# Nanobody mutations against an ArnR1-like winged helix-turn-helix protein

The target is an ArnR1-like winged helix-turn-helix domain-containing protein from the TACK group.

Target sequence: MVDAMERRTRYDIYSDILETILRKGVSGITRISYGANLPVDRAKRAVAFLAERCLVKEEEYGGTRGYRLTARGGEFLQALKTVKKYLDSGLEE

Starting nanobody, numbered sequentially along the chain: QVQLVESGGGLVQAGGSLRLSCAASGSDISNYDSGWYRQAPGKQRELVAAIFSSDFLLYADSVKGRFTLSRDNAKNTVYLQMNSLKPEDTAVYYCNVWDTRSYWGQGTQVTVSS

The predicted pose of the binder on its target:
């Protein structure tokens, strides 16, 4: 069966997180967990890593803690998409 | 605090062009990240294009080369020029402006007929 799910690389996970945040503008950990298909504890650690590198920024909205992309985060997401485009082996044309 | 008024939507034939405008009031948009999102019936909202306060531009893959996002700080307005429109571009387009808080327009309908 070709429908077996491929394992995501660490960078695929970061891309999924950044896109989830960007889609809504600001996202809390719960939405990030669902949007990136990650357990909450893994989502927290991944977001902490991205925040440490200034790719996302912690922001308060509606009395709760959320995250939004920085300009560096947007640049990083674009770079990830570019790399994936060159490394995809499924479709040369 | 920040209010957004979208305009420029409408019905257009495939291959045509539209220019969406998002006029902001209540704050200077040069201090914000800005962008356009769209939502087609039965689909999740998706980013179309964003311009960060640093002037960095980000486009969705599906619109690269066809859409151009720009910001006129003097008019406090964000523009989305949409060329080579396809029926798949049919959606409600929302202006979004954010810093620590997120502000949304009411949306403008774009319908592209085949």
């Amino acid at each position: 069966m070709v429908d077996a799910m491929e394992r995501r690389t660490r960078y695929d996970i970061y891309s999924d997180i950044l896109e989830t945040i960007l889609r809504k503008g600001v996202s809390g950990i719960t939405r990030i967990s669902y949007g990136a298909n990650l357990p909450v504890d893994r989502a927290k650690r991944a977001v902490a890593f991205l925040a440490e590198r200034c790719l996302v920024k912690e922001e308060e909205y509606g009395g709760t803690r959320g995250y939004r992309l920085t300009a560096r985060g947007g640049e990083f997401l674009q770079a990830l998409k570019t790399v994936k485009k060159y490394l995809d082996s499924g479709l040369e044309e | 605090q920040v209010q957004l008024v979208e305009s420029g939507g409408g019905l257009v034939q495939a291959g045509g062009s539209l220019r969406l405008s998002c006029a902001a009031s209540g704050s200077d948009i040069s201090n914000y990240d800005s962008g356009w999102y769209r939502q087609a019936p039965g689909k999740q909202r998706e980013l179309v294009a964003a311009i960060f306060s640093s002037d960095f531009l980000l486009y969705a893959d599906s619109v690269k080369g066809r859409f151009t996002l720009s910001r006129d700080n003097a008019k406090n307005t964000v523009y989305l020029q949409m060329n080579s429109l396809k029926p798949e571009d049919t959606a409600v387009y929302y202006c979004n402006v954010w810093d620590t808080r997120s502000y949304w327009g009411q949306g403008t309908q774009v319908t592209v007929s085949s």

All structures and binding outcomes here are computed predictions, not laboratory measurements.

## Design 1

Q: The starting nanobody is the first incumbent, or best design so far. Its CDR2 residue S54 grazes target A71, while in CDR3, D99 brushes target E59 and R68, and T100 brushes E59 and E60. What follows from S to P at position 54, D to E at 99 and T to L at 100?

A: The design comes out behind in the prediction and cannot be placed reliably. Proline may strain CDR2, but no mutation is isolated.

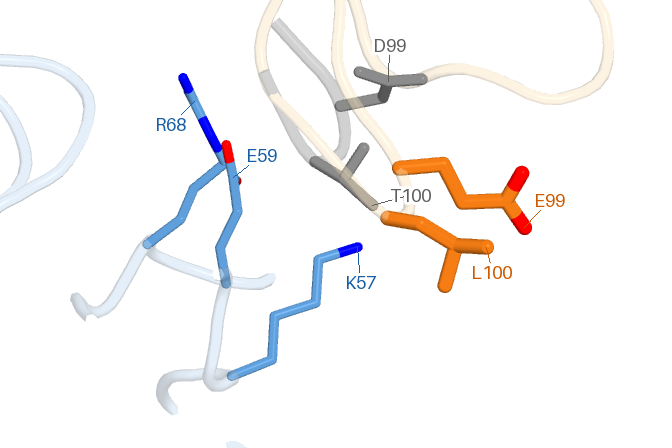
T to L at 100 and D to E at 99 near target K57, E59 and R68, with old side chains gray, new ones orange and target residues blue. Only one of the repeated predictions is pictured each time, with dashes for its possible hydrogen bonds; some don't hold up in repeat predictions, and the text doesn't count them.

## Design 2

Q: In CDR2, F52 rests against target T70, A71 and G74, and F56 against G74, E75 and Q78. How do F to M at position 52, F to S at 56 and T to K at 100 fare?

A: They score below the incumbent, leaving the binding geometry uncertain. Removing both rings plausibly costs close packing against the target helix, where G74, lacking a side chain, leaves room for them.

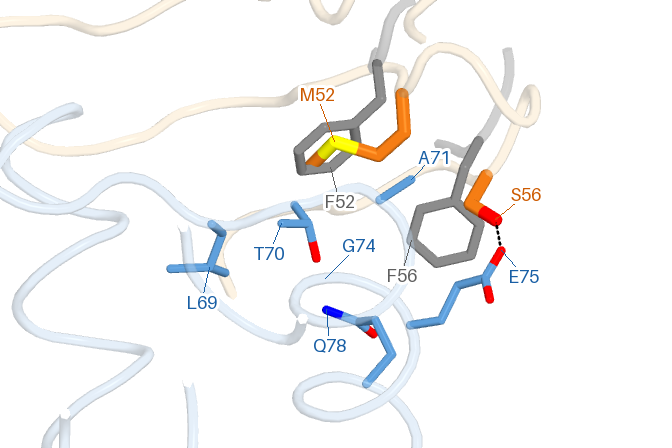
F to M at 52 and F to S at 56 beside target T70, A71, G74 and Q78.

## Design 3

Q: Binder F56 lies against target E75, with S54 at the interface's edge. What about S to R at position 54, F to E at 56 and T to K at 100?

A: The set is predicted to be deleterious, and no dependable complex emerges. Glutamate may both forfeit the ring's packing and repel target E75.

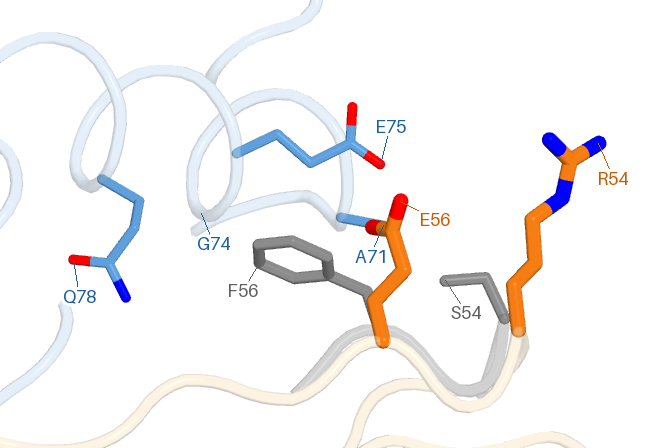
F to E at 56 and S to R at 54, overlaid on the earlier pose near target A71, G74, E75 and Q78.

## Design 4

Q: CDR2's L58 sits against target L22 and Q78. What happens with L to K at position 58, F to M at 52 and T to K at 100?

A: The result is a predicted loss, with the nanobody's placement unresolved. A charge beside nonpolar target L22 could be costly, though the other two mutations also appear in an earlier loss.

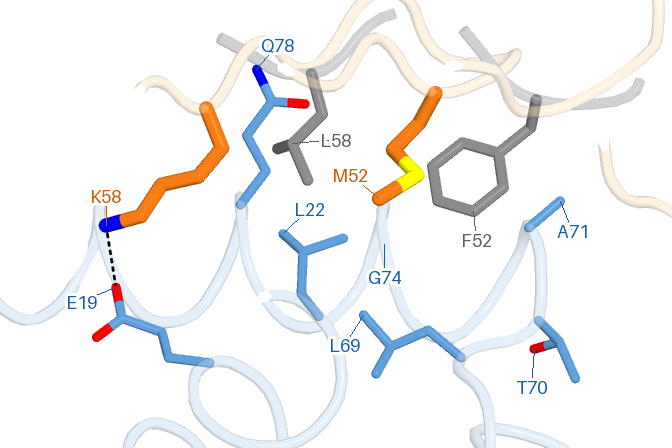
F to M at 52 and L to K at 58 near target L22, A71, G74 and Q78.

## Design 5

Q: CDR3's W98 leans on target R68, and L58 on target L22 and Q78. How do S to L at position 54, L to S at 58 and W to Y at 98 compare with the incumbent?

A: They come out behind in the prediction, without a trustworthy pose. Shrinking two contacting side chains together may remove too much packing.

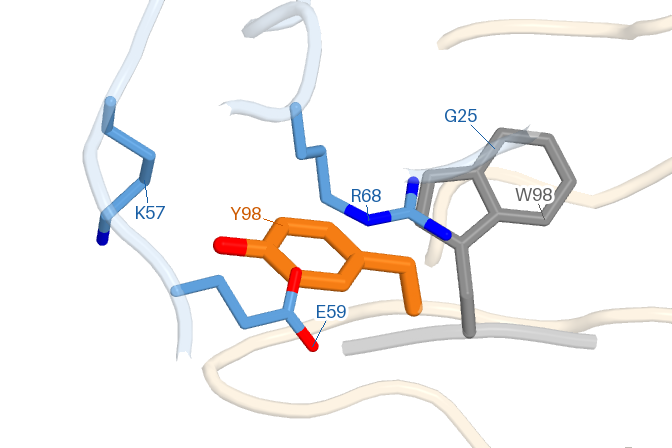
W to Y at 98 near target G25, K57, E59 and R68.

## Design 6

Q: What does L to Q at position 58 do alone, replacing the leucine that meets target L22 and Q78?

A: It is predicted to be neutral, so the incumbent stays. Binder Q58 hydrogen-bonds to target E19, and the pose shifts. Binder F52 trades target T70 and A71 for L22, and F56 leaves G74, while binder Y37 reaches target K24 and S54 hydrogen-bonds to Q78. The new contacts apparently offset the lost ones.

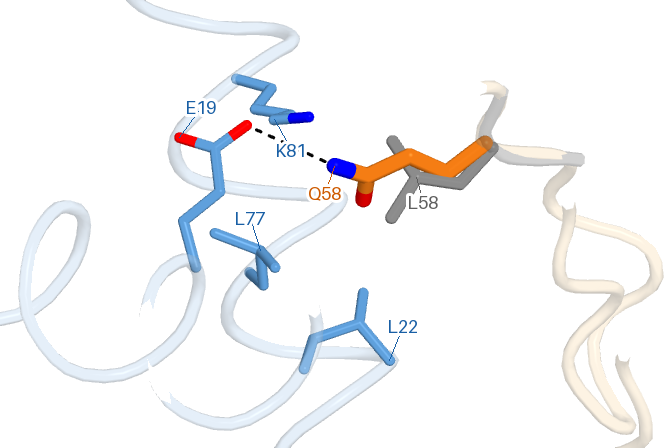
L to Q at 58, with the old binder overlaid on the new pose, near target E19, L22, L77 and K81.

## Design 7

Q: Binder F52 covers target T70, A71 and G74, W98 meets R68, and T100 skims E59 and E60. What comes of F to M at position 52, W to R at 98 and T to R at 100?

A: This design scores below the incumbent and has no reliable docking. Arginine at 98 might repel target R68. Methionine at 52 has also appeared only in losses, always alongside a positive residue at 100, so their effects cannot be separated.

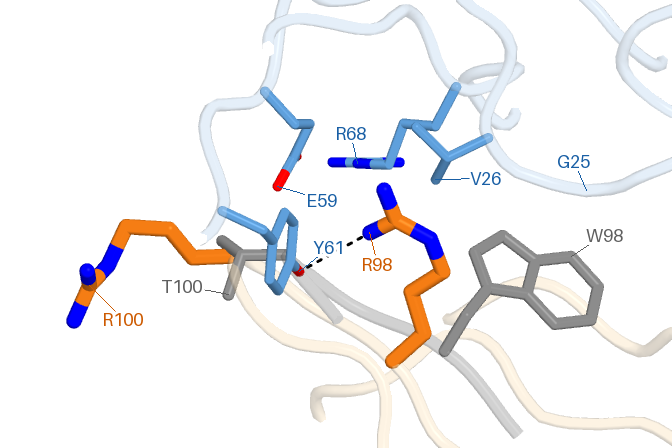
W to R at 98 and T to R at 100 near target E59, Y61 and R68.

## Design 8

Q: Binder F52, L58 and W98 contact target A71, L22 and R68, respectively. What is the effect of F to W at position 52, L to Y at 58 and W to L at 98?

A: Together they give a predicted loss and an uncertain complex. Tyrosine may be too bulky beside target L22, but that is only an inference.

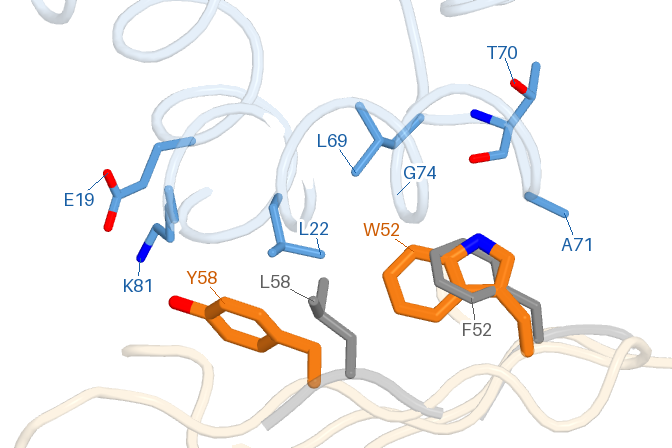
F to W at 52 and L to Y at 58 near target L22, T70, A71 and G74.

## Design 9

Q: In CDR3, W98 lies against target R68, while D99 and T100 only skim E59 and nearby residues. How do W to Y at position 98, D to E at 99 and T to S at 100 perform?

A: The prediction is about level, and the incumbent remains. Binder Y98 spreads across target K57, E59 and R68, while E99 and S100 hold no lasting contact. Binder Q44 and S102 gain hydrogen bonds to target R31 and E59, but Y37 loses its bond to the L22 backbone. These exchanges seem to balance.

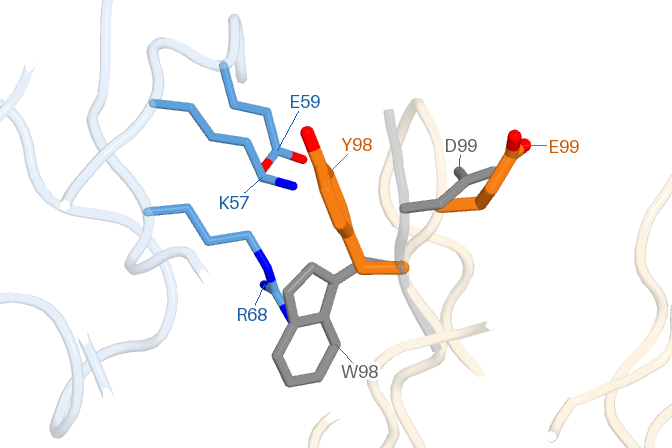
W to Y at 98 and D to E at 99, with the old binder overlaid on the new pose, near target K57, E59 and R68.

## Design 10

Q: Binder W98 still contacts target R68. What if W to P at position 98 accompanies D to E at 99 and T to S at 100?

A: The design comes out behind in the prediction, its pose unsettled. It differs from design 9 only at 98, which implicates proline. Its constrained backbone and missing amide hydrogen may distort CDR3.

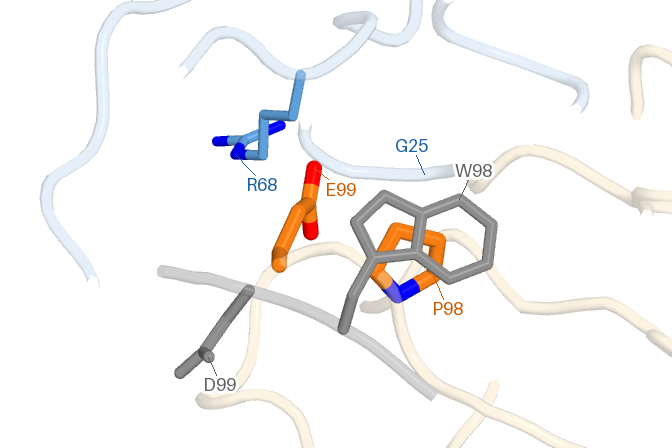
W to P at 98 and D to E at 99 near target G25 and R68.

## Design 11

Q: Binder F52 rests on target T70, A71 and G74. What does F to W at position 52 do by itself?

A: It is predicted to be beneficial, and this design becomes the incumbent. W52 lies against target L22, T70 and A71 and hydrogen-bonds to the L69 backbone, while binder L58 gains contact with target G74. The indole probably suits this site because it combines a broader nonpolar face with a hydrogen-bond donor. Design 8's loss therefore likely involves its other mutations.

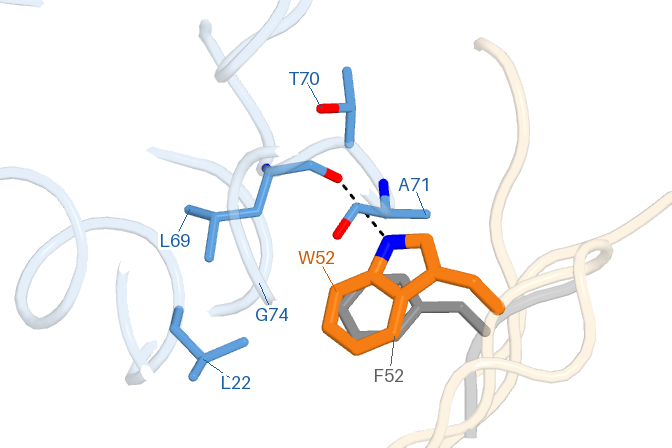
F to W at 52 among target L22, L69, T70, A71 and G74.

## Design 12

Q: With W52 carried forward, binder D99 just grazes target E59. Does D to S at position 99 matter?

A: It is predicted to be neutral and is not adopted. S99 forms no persistent contact, so removing the acid near target E59 seems to achieve little alone.

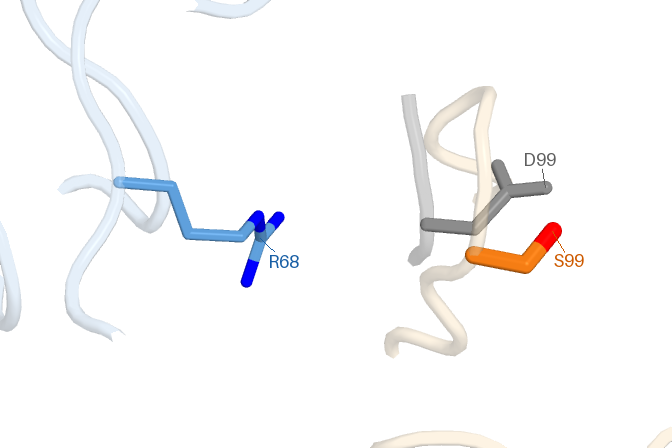
D to S at 99 near target R68.

## Design 13

Q: Binder L58 now meets target L22 and G74, while S54 brushes A71 and D99 brushes E59. What results from S to E at position 54, L to Y at 58 and D to G at 99?

A: The design scores below the incumbent and cannot be positioned with confidence. As in design 8, tyrosine at 58 might crowd the patch shared with binder W52, though glycine could also loosen CDR3.

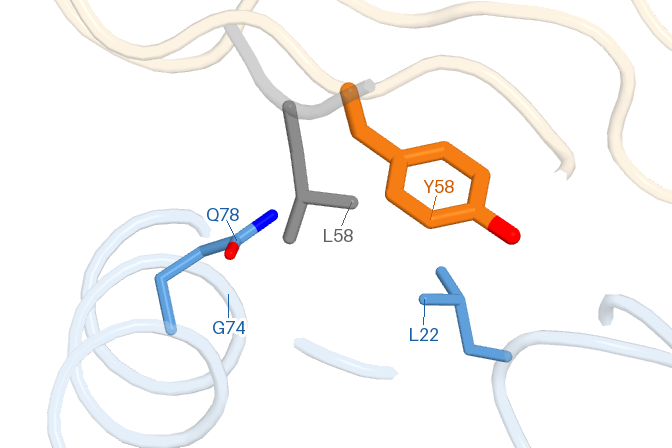
L to Y at 58 beside target L22, G74 and Q78.

## Design 14

Q: Binder S54, D99 and T100 make only glancing contact, with target A71, E59 and E60. How do S to N at position 54, D to S at 99 and T to Y at 100 fare?

A: They bring a predicted gain, and all three enter the new incumbent. Binder S99 forms a backbone hydrogen bond with target K57, while N54 only brushes A71 and E75, and Y100 brushes E59 and E60. Further hydrogen bonds link binder Q44 to target R23, N96 to R68, and the S102 backbone to E59. CDR3 may sit better along the target's strands, though serine at 99 is not enough alone.

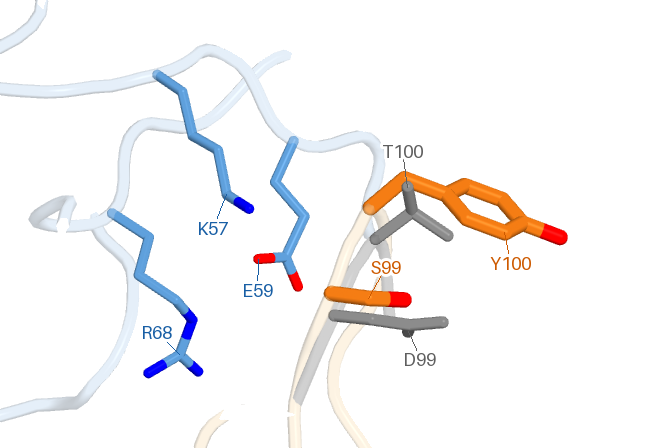
D to S at 99 and T to Y at 100 near target K57, E59 and R68.

## Design 15

Q: CDR3's N96 and S102 both hydrogen-bond to target R68, S102 also bonds to E59 through its backbone, and Y100 grazes E59 and E60. What about N to I at position 96, Y to S at 100 and S to N at 102?

A: The predicted loss is large, and the pose becomes unreliable. Isoleucine's side chain cannot accept a hydrogen bond, so the polar network around target R68 may unravel.

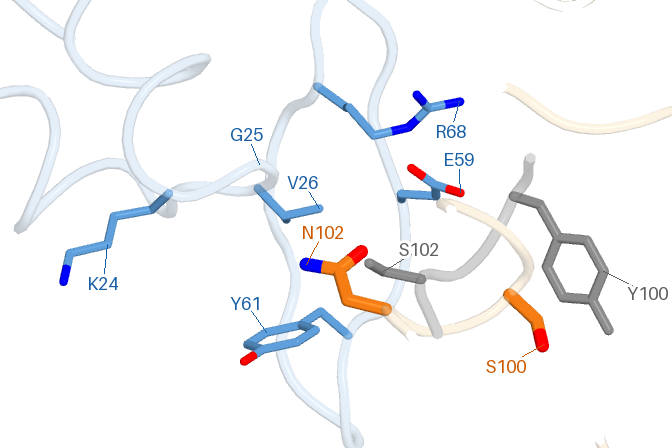
S to N at 102 and Y to S at 100 near target V26, E59, Y61 and R68.

## Design 16

Q: Binder W98 and S102 both engage target R68, and S102 and Y100 adjoin E59. What follows from W to Y at position 98, Y to S at 100 and S to D at 102?

A: This design comes out far behind in the prediction, with no credible placement. Aspartate could pair with target R68 but may be repelled by E59. Like design 15, it replaces both Y100 and S102, so either could matter.

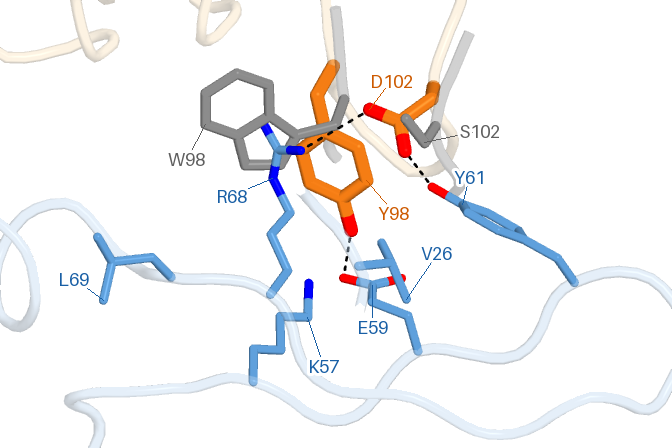
W to Y at 98 and S to D at 102 near target K57, E59 and R68.

## Design 17

Q: Binder S99 has a backbone hydrogen bond with target K57, while Y100 and R101 skim E59 and E60. What do S to V at position 99, Y to W at 100 and R to M at 101 do?

A: They are predicted to be deleterious. V99 and W100 keep no stable contact, and M101 merely grazes target Y61. Binder W52 regains contact with target L22, but the N96 bond to R68 and the S102 backbone bond to E59 disappear. A more hydrophobic loop tip seems poorly matched to this charged surface.

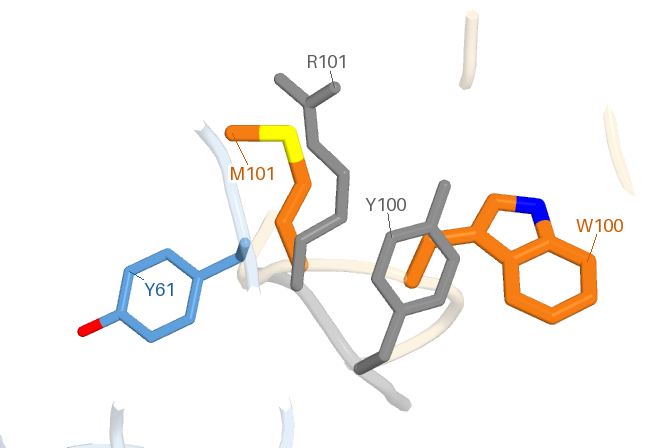
Y to W at 100 and R to M at 101, with the old binder overlaid on the new pose, near target Y61.

## Design 18

Q: Binder L58 contacts target L22 and G74, N54 brushes A71 and E75, and Y100 brushes E59 and E60. How do N to L at position 54, L to F at 58 and Y to L at 100 compare?

A: They score far below the incumbent, and the complex is poorly defined. Every design with a ring at 58 has lost, suggesting crowding, although none tests that mutation alone.

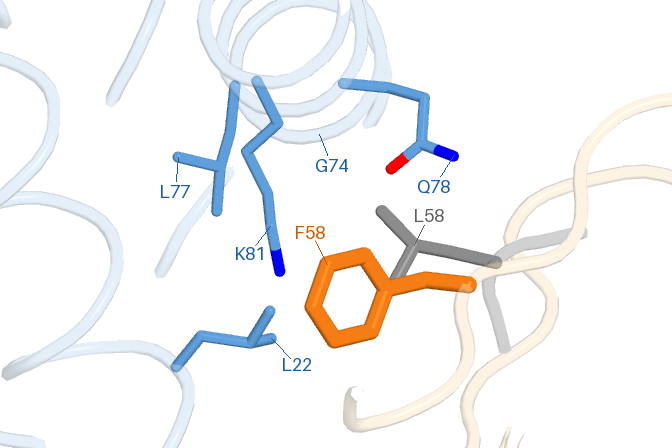
L to F at 58 near target L22, G74, L77 and Q78.

## Design 19

Q: CDR2's S53 and L57 have no persistent target contact, while W98 leans on target R68. What comes of S to T at position 53, L to I at 57 and W to L at 98?

A: The predicted gain is large, and all three mutations are kept. The pose shifts, with L98 against target G25 and T53 and I57 still lacking steady contacts. Binder D33 regains the starting design's salt bridge with target R68, W52 meets L22, and L58 meets Q78. Binder Y37 leaves target G25, and hydrogen bonds from Q44 to R23 and from R45 to the K24 backbone are lost.

The smaller leucine may let the nanobody settle differently, while the β-branched residues may shape CDR2. None earns the credit alone, and leucine at 98 is also part of design 8's loss.

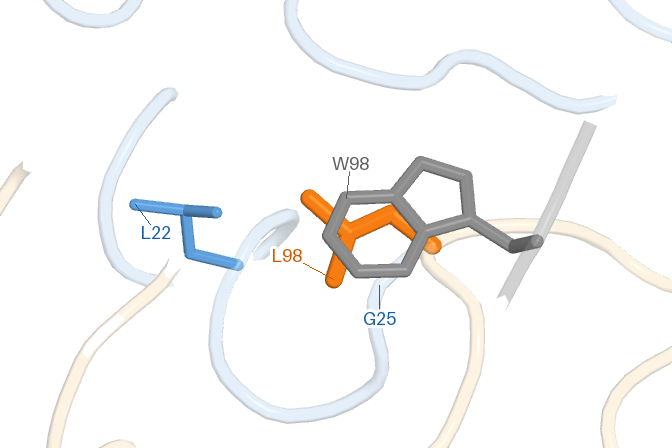
W to L at 98, with the old binder overlaid on the new pose, near target L22 and G25.

## What the target wants from a binder

Design 19 is the overall best, scoring far above the start with a confidently predicted interface. It carries W52, T53, N54, I57, L98, S99 and Y100.

Final sequence: QVQLVESGGGLVQAGGSLRLSCAASGSDISNYDSGWYRQAPGKQRELVAAIWTNDFILYADSVKGRFTLSRDNAKNTVYLQMNSLKPEDTAVYYCNVLSYRSYWGQGTQVTVSS

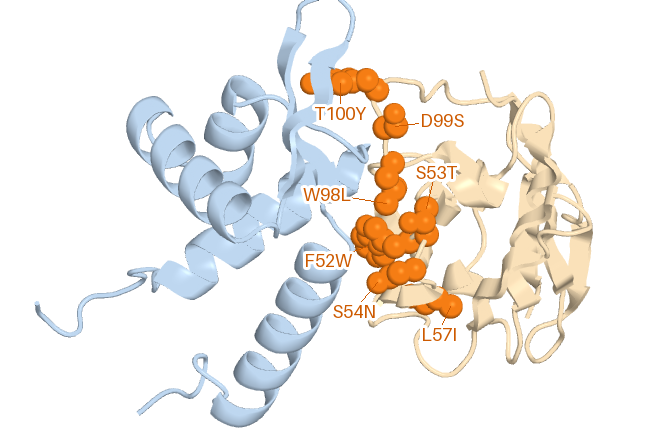
The final complex, with the target pale blue, the binder pale orange and side chains that differ from the start as orange spheres.

The predictions favor aromatic and nonpolar cover over target L22 and the surface from T70 to Q78. Tryptophan at binder position 52 has the clearest support, contacting target L22, T70, A71 and G74 and hydrogen-bonding to the L69 and T70 backbones. Binder F56 covers target G74, E75 and Q78, and L58 adjoins Q78, though glutamine at 58 is tolerated in the starting design. In the framework, L47 rests against target L22 and Y37 hydrogen-bonds to its backbone.

Acidic binder residues complement the target's positive charges, with D33 pairing with R68 and D61 with K81. In CDR3, the favored combination puts leucine at 98 against target G25, a small polar serine at 99 bonded to E59, and tyrosine at 100. That tyrosine lies against target V26, E59, Y61, R65 and G66, with hydrogen bonds from its backbone to E59 and to the R65 backbone.

The predictions disfavor proline at 98. Less certainly, since these mutations come only in groups, they disfavor losing the ring at 52 or 56, placing a ring at 58 or a positive charge at 100, replacing Y100 and S102 together, and making the whole CDR3 tip hydrophobic.